# Side-chain swaps in a nanobody modelled against a DUF448 protein

The target was a DUF448 domain-containing protein from Actinomycetota.

Target sequence: MTSERTCVGCRTRAPAELLLRVAIQGGSLRPGRNLPGRGAWLHPDLGCLNQAERRSAFGRALRHTGPIDTAGIRSHLEGLAPDRFAL

Starting nanobody, numbered sequentially along the chain: QVQLQQSGGGLVQAGGSLRLSCAASGRTSSIYLIGWFRQAPGKEREFVGGISLVLDTTTYADSVRGRFTISRDDAKATVYLQMNSLKPEDTAVYYCATDPGSYPGIFGDSRAIWGQGTQVTVSS

In silico complex, binder last:
């Protein structure tokens, strides 16, 4: 049975296989299914990242007080080959 | 924007195979996910499987797991649904769909972009 998770950005449920798991490591948000601690799920899409940032969703989802550095996850998403169907 | 053109359906005997194609055109660089859905007469549309083009991962509904496989051909901007060991219960109109960007996608009420649909009929 395929497990579903809610994207913290757009709040849509999707199969976990189609989402990116993120967790806080040393104050920074990092991708990884095997990272220790509480995780959150996100479509691998800058729009969903932007929505999660605007809603302060990572702090709530990860039970984290204080600043969360999202620059690393943003760079990660930008580095994924988004132009896979480029002509 | 983005358009999805489907092909490959038809009539096949039980136990047979078909491959459906979902070819994307337009701003295909904004596509991160393609999902396959089906709808039989008198039933609600159901999820069949999906592929994340960014994560290069696939998932399948339990009813088709082990029989259906999703693949991609990036040069042709096309995703395929290979359907093996077909059963009469697989008879439906099949749709591919994508989310055109940053907003709620094909798994909820959304502005998803849908292909035109292709009929698959599996005779006993």

All structures and outcomes here were computed predictions of the interface, and none was measured in a laboratory.

## 1. Asp56 to Asn

Swapping Asp56 to Asn in the binder's CDR2 left predicted binding about the same. Neither side chain made steady contact with the target, so the lost charge apparently mattered little. The starting design remained the current lead.

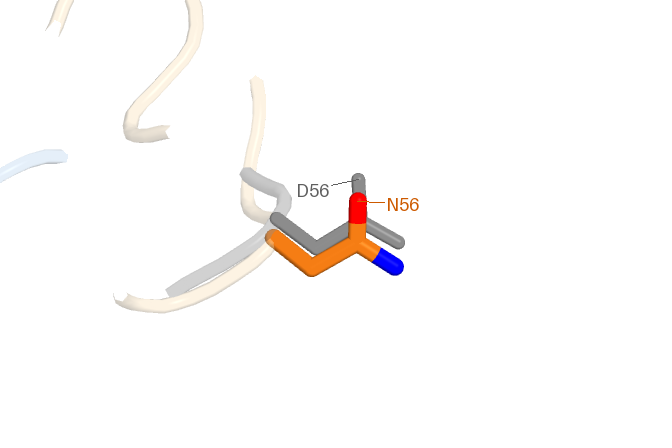
Asp56 to Asn, with the old side chain gray and the new one orange; target residues, blue in close-ups, are too distant to appear. Each close-up shows one of several predicted models, with close polar atoms joined by dashes; a bond that most other predictions lack is treated as absent in the text.

## 2. Tyr32 to Lys and Pro104 to Ala

With Tyr32 to Lys in CDR1 and Pro104 to Ala in CDR3, the modelled interaction got stronger. Tyr32 had rested against the target's His43 and Asp45, whereas the positively charged lysine formed a salt bridge with Asp45. Ala104 settled against target Thr12, which proline had only grazed. Binder Tyr103 also gained packing on target His43 and Pro44 and a hydrogen bond to the Pro44 backbone, while binder Phe47 left target Pro15.

Either swap could have driven the gain. Both were carried forward in the new lead.

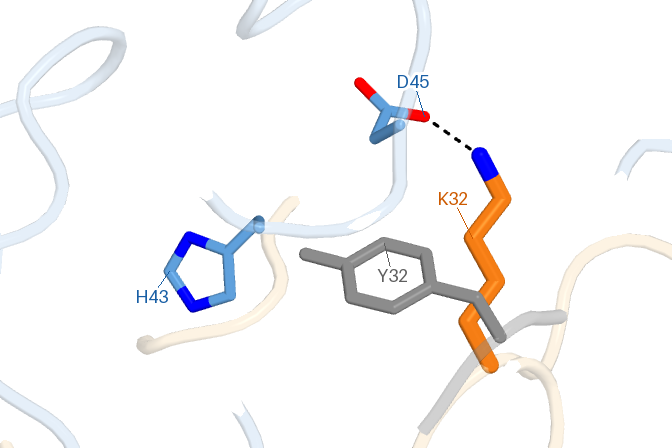
Tyr32 to Lys, beside target His43 and Asp45.

## 3. Leu55 to Arg and Phe107 to Gly

The variant combining Leu55 to Arg in CDR2 with Phe107 to Gly in CDR3 scored far below the current lead, and no reliable binding arrangement emerged. Leu55 had nestled against the target's Leu18, Leu19 and Pro44, and Phe107 had covered Pro15 and Leu18. Putting a charge into this nonpolar patch and removing an aromatic ring were both plausible causes.

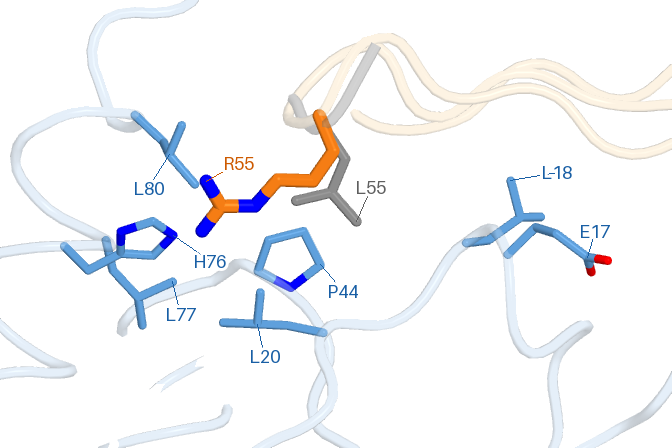
Leu55 to Arg, laid onto the earlier pose, with nearby target residues including Leu18, Leu20 and Pro44.

## 4. Phe107 to Trp

Phe107 to Trp, in CDR3, made no appreciable difference to predicted binding. The larger ring kept the contacts with target Pro15 and Leu18 and reached Ala14, and binder Phe47 returned to Pro15. The site seemed to accept either aromatic residue without rewarding extra size, and Phe107 stayed.

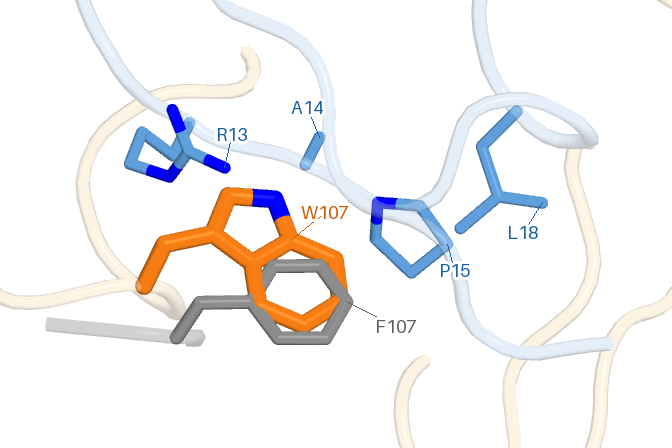
Phe107 to Trp, with target Arg13, Ala14, Pro15 and Leu18.

## 5. Thr57 to His and Tyr103 to Thr

Together, Thr57 to His in CDR2 and Tyr103 to Thr in CDR3 were predicted to diminish binding. His57 preserved the hydrogen bond to the backbone of target Glu17. Tyr103 had spanned target His43, Pro44 and Asp45 and bonded to the Pro44 backbone; the smaller threonine packed only on His43, though it hydrogen-bonded to Asp45. The binder's Lys32 lost its salt bridge, and its Tyr60 lost a backbone hydrogen bond to target Thr2. The new polar contacts may have been poor compensation for the ring, although neither swap was tested alone.

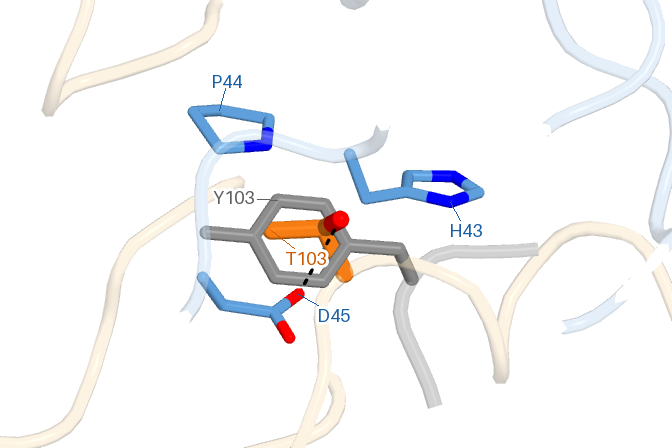
Tyr103 to Thr, with target His43, Pro44 and Asp45.

## 6. Leu33 to Ala

The Leu33 to Ala variant, altered in CDR1, scored level with the current lead and was not kept. Alanine gave up leucine's contact with target Leu18. Among other shifts, the backbone of binder Ser29 gained a hydrogen bond to target Arg84, while binder Tyr103 lost its bond to target Pro44. Leu33 seemed dispensable here, perhaps because other binder residues still covered Leu18.

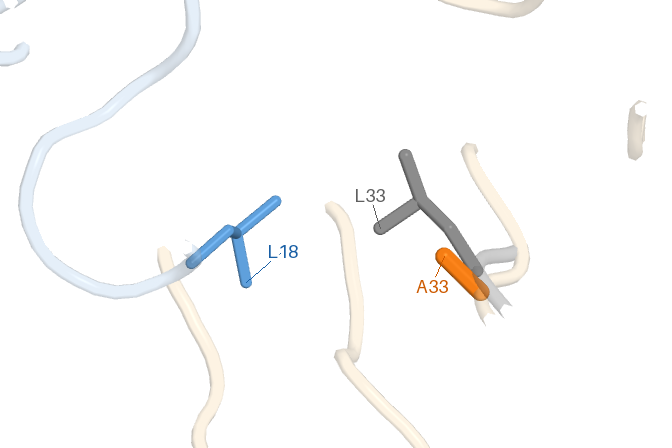
Leu33 to Ala, beside target Leu18.

## 7. Asp56 to Asn

Asp56 to Asn, now made in the lead carrying Lys32 and Ala104, left the modelled interaction essentially unchanged. This CDR2 position again had no lasting target contact. Binder Phe47 regained target Pro15 without evident benefit, and Asp56 was retained.

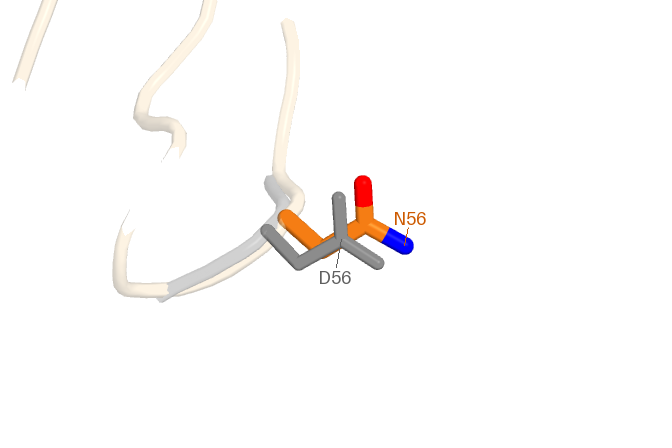
Asp56 to Asn, with no target residue near enough to draw.

## 8. Ile51 to Pro and Leu55 to Ile

After two CDR2 swaps, Ile51 to Pro and Leu55 to Ile, predicted binding was weaker. The nanobody adopted a different pose. Ile51 had only brushed target Leu18, whereas Pro51 lay against Phe85; position 55 traded target Leu18, Leu19 and Pro44 for Glu17. Proline restricts the backbone and isoleucine branches close to it, so either could have reshaped the loop despite being nonpolar.

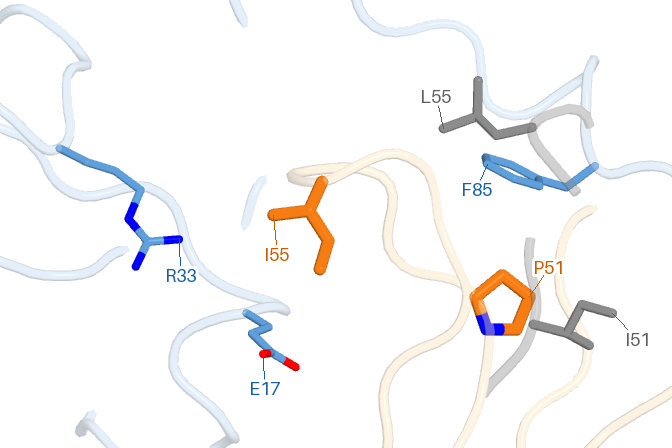
Leu55 to Ile and Ile51 to Pro, with the old binder laid onto the new pose near target Glu17, Arg33 and Phe85.

## 9. Gly101 to Asp

Gly101 to Asp, in CDR3, was predicted neither to boost nor to diminish binding. Neither residue engaged the target steadily, which probably explained why a charge was tolerated. Binder Phe47 again picked up target Pro15, and the current lead stood.

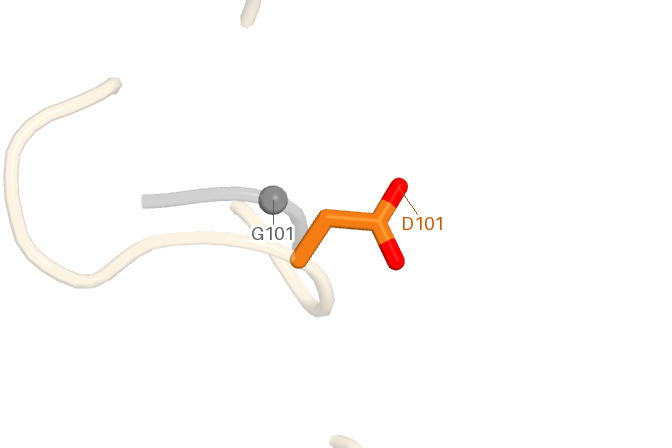
Gly101 to Asp, with no target residue within drawing range.

## 10. Gly50 to Thr and Leu53 to Val

Pairing Gly50 to Thr with Leu53 to Val, both in CDR2, made the modelled interaction much weaker. Thr50 pressed on target Leu18, which glycine had scarcely reached, and Val53 still met target Phe85. However, binder Leu33 lost Leu18, and hydrogen bonds from binder Thr59 and Tyr60 to target Glu17 and Thr2, respectively, disappeared. Added bulk at position 50 may have displaced neighbouring contacts, though the shorter side chain at 53 could also have contributed.

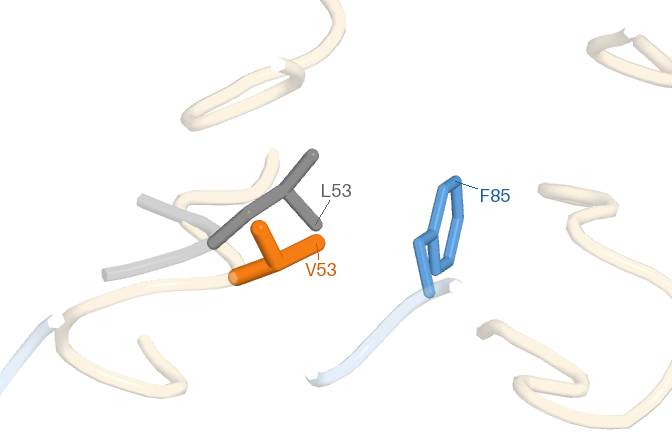
Leu53 to Val, beside target Phe85.

## 11. Ile34 to Glu and Leu55 to Asp

Ile34 to Glu in CDR1, combined with Leu55 to Asp in CDR2, was predicted to diminish binding sharply. The nanobody could not be placed with confidence. Ile34 had packed against target Phe85, and Leu55 against Leu18, Leu19 and Pro44. Carboxylates are costly to shield from water, so either was likely a poor match for these nonpolar surfaces.

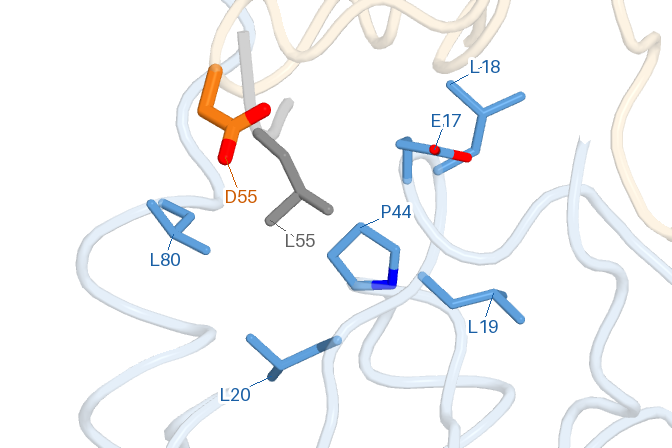
Leu55 to Asp, laid onto the earlier pose, with nearby target residues including Leu18, Leu19 and Pro44.

## 12. Ser29 to Asp and Lys32 to Asp

The CDR1 variant with Ser29 to Asp and Lys32 to Asp scored far below the current lead and yielded no dependable pose. Ser29 had lightly touched target Asp83 and Ala86, and Lys32 had paired with target Asp45. Each swap therefore put a negative charge near an acidic residue, making repulsion a reasonable explanation.

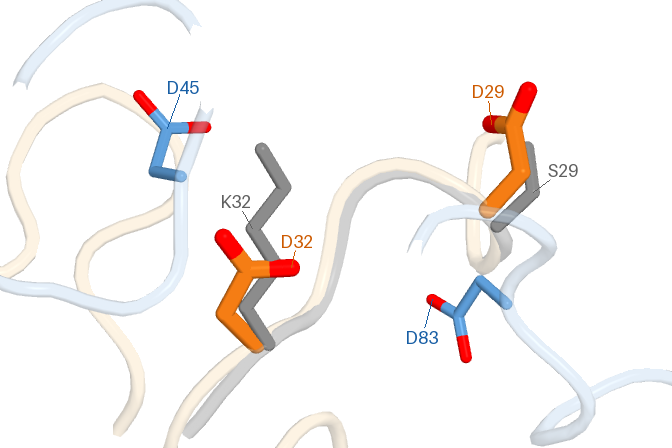
Lys32 to Asp and Ser29 to Asp, laid onto the earlier pose near target Asp45 and Asp83.

## 13. Gly50 to Glu

With Gly50 to Glu alone, in CDR2, predicted binding was far weaker and the binder's placement was uncertain. Glycine had sat at the edge of target Leu18, where a long, charged side chain probably found neither room nor a partner. Limited space would also fit the earlier variant containing Thr50.

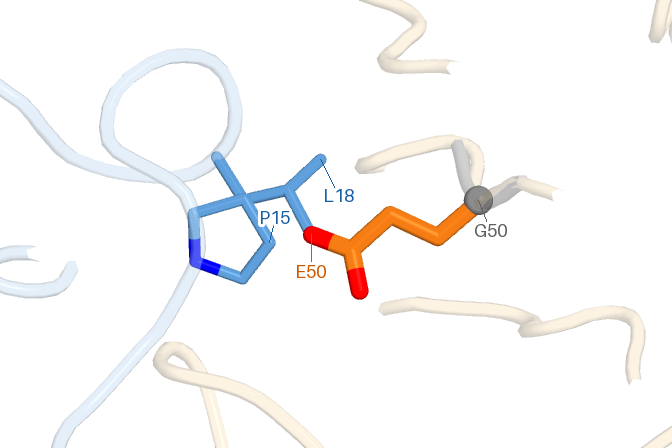
Gly50 to Glu, laid onto the earlier pose near target Pro15 and Leu18.

## 14. Leu55 to Phe and Thr57 to Val

The modelled interaction got much weaker with Leu55 to Phe and Thr57 to Val in CDR2. Phe55 kept leucine's partners, target Leu18, Leu19 and Pro44, and added Leu20. Valine, lacking threonine's hydroxyl, lost the hydrogen bond to the target's Glu17 backbone. Binder Tyr103 also lost its bond to target Pro44, and binder Ala104 left target Thr12. The missing bonds or crowding by the ring may have outweighed the wider nonpolar contact.

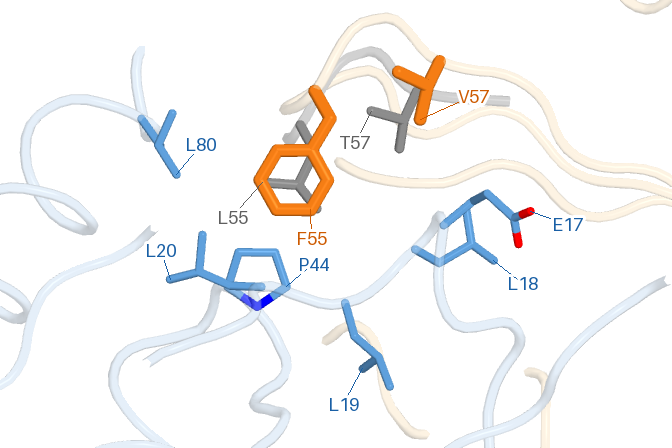
Leu55 to Phe and Thr57 to Val, with target Glu17, Leu18, Leu19, Leu20, Pro44 and Leu80.

## 15. Val54 to Leu

Val54 to Leu, in CDR2, was predicted to boost binding greatly. Valine had contacted target Pro44 and Leu80; the longer leucine kept both and reached Pro82, apparently filling this nonpolar site better. Binder Thr57 gained packing on target Glu17, and binder Tyr103 packed on target Leu18, moving its hydrogen bond from the Pro44 backbone to that of Leu18.

The binder's Lys32 salt bridge and the contact of its Ala104 with target Thr12 both vanished, suggesting that neither was essential. This variant became the current lead.

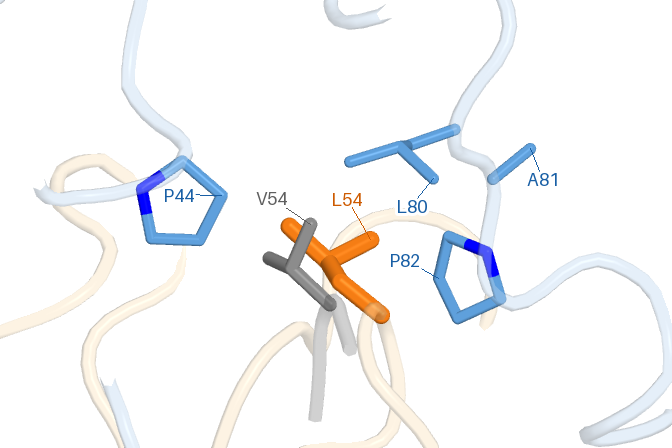
Val54 to Leu, with target Pro44, Leu80, Ala81 and Pro82.

## 16. Ile31 to Leu and Ile34 to Trp

A variant bearing Ile31 to Leu and Ile34 to Trp in CDR1 scored far below the current lead. Both isoleucines had rested on target Phe85. Trp34 still did, but Leu31 only skimmed Phe85 and Asp83. Binder Phe107 gained target Ala14 and Pro15, while binder Leu54 lost target Pro82 and binder Thr57 lost its packing on target Glu17. The altered shapes around Phe85 may have shifted CDR2 out of its best fit.

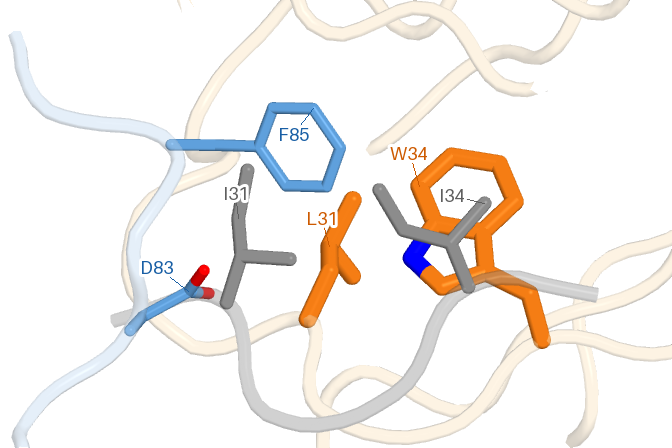
Ile31 to Leu and Ile34 to Trp, with target Asp83 and Phe85.

## 17. Leu33 to Ala and Phe107 to Val

Predicted binding was much weaker with Leu33 to Ala in CDR1 and Phe107 to Val in CDR3. Both original residues had packed on target Leu18; Ala33 made no steady contact, and Val107 met target Thr12 instead. Binder Tyr103 lost its bond to the Leu18 backbone, and binder Leu54 lost target Pro82. Ala33 had been tolerated in an earlier lead, which pointed to Val107 or to the combined uncovering of Leu18.

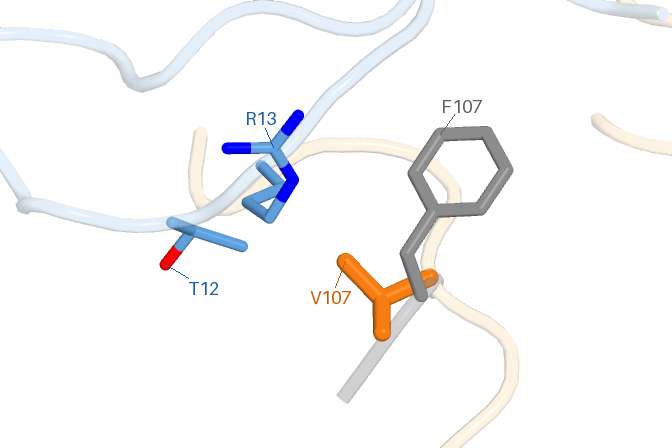
Phe107 to Val, with the old binder laid onto the new pose near target Thr12 and Arg13.

## The final design and what the target favored

The best design was variant 15, carrying Tyr32 to Lys, Pro104 to Ala and Val54 to Leu. It scored far above the starting nanobody, and its interface was predicted with confidence.

Final sequence: QVQLQQSGGGLVQAGGSLRLSCAASGRTSSIKLIGWFRQAPGKEREFVGGISLLLDTTTYADSVRGRFTISRDDAKATVYLQMNSLKPEDTAVYYCATDPGSYAGIFGDSRAIWGQGTQVTVSS

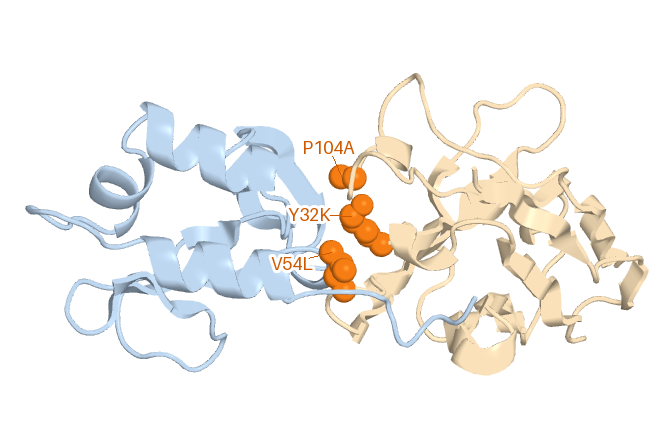
The final complex, with the target pale blue, the binder pale orange and side chains that differ from the start as orange spheres.

The predictions favored closely fitted nonpolar side chains. Binder Leu54, the clearest single gain, lay against target Pro44, Leu80 and Pro82, with binder Leu55 alongside on Leu18, Leu19, Leu20 and Pro44. Target Phe85 was surrounded by binder Ile31, Ile34 and Leu53, plus framework residues including Ala77 and Val79. Aromatic rings suited binder position 107, over target Leu18, and probably 103, where tyrosine spanned Leu18, His43, Pro44 and Asp45. Binder Thr57 and Thr59 supplied hydrogen bonds to target Glu17, while positions 56 and 101 tolerated the swaps tried.

The predictions argued against replacing the binder's Gly50 with a bulky or charged residue. On evidence from paired swaps only, they also disfavored charges at binder positions 34 and 55, other shapes in place of Leu55, small residues at 107, and acidic side chains facing target Asp45 and Asp83.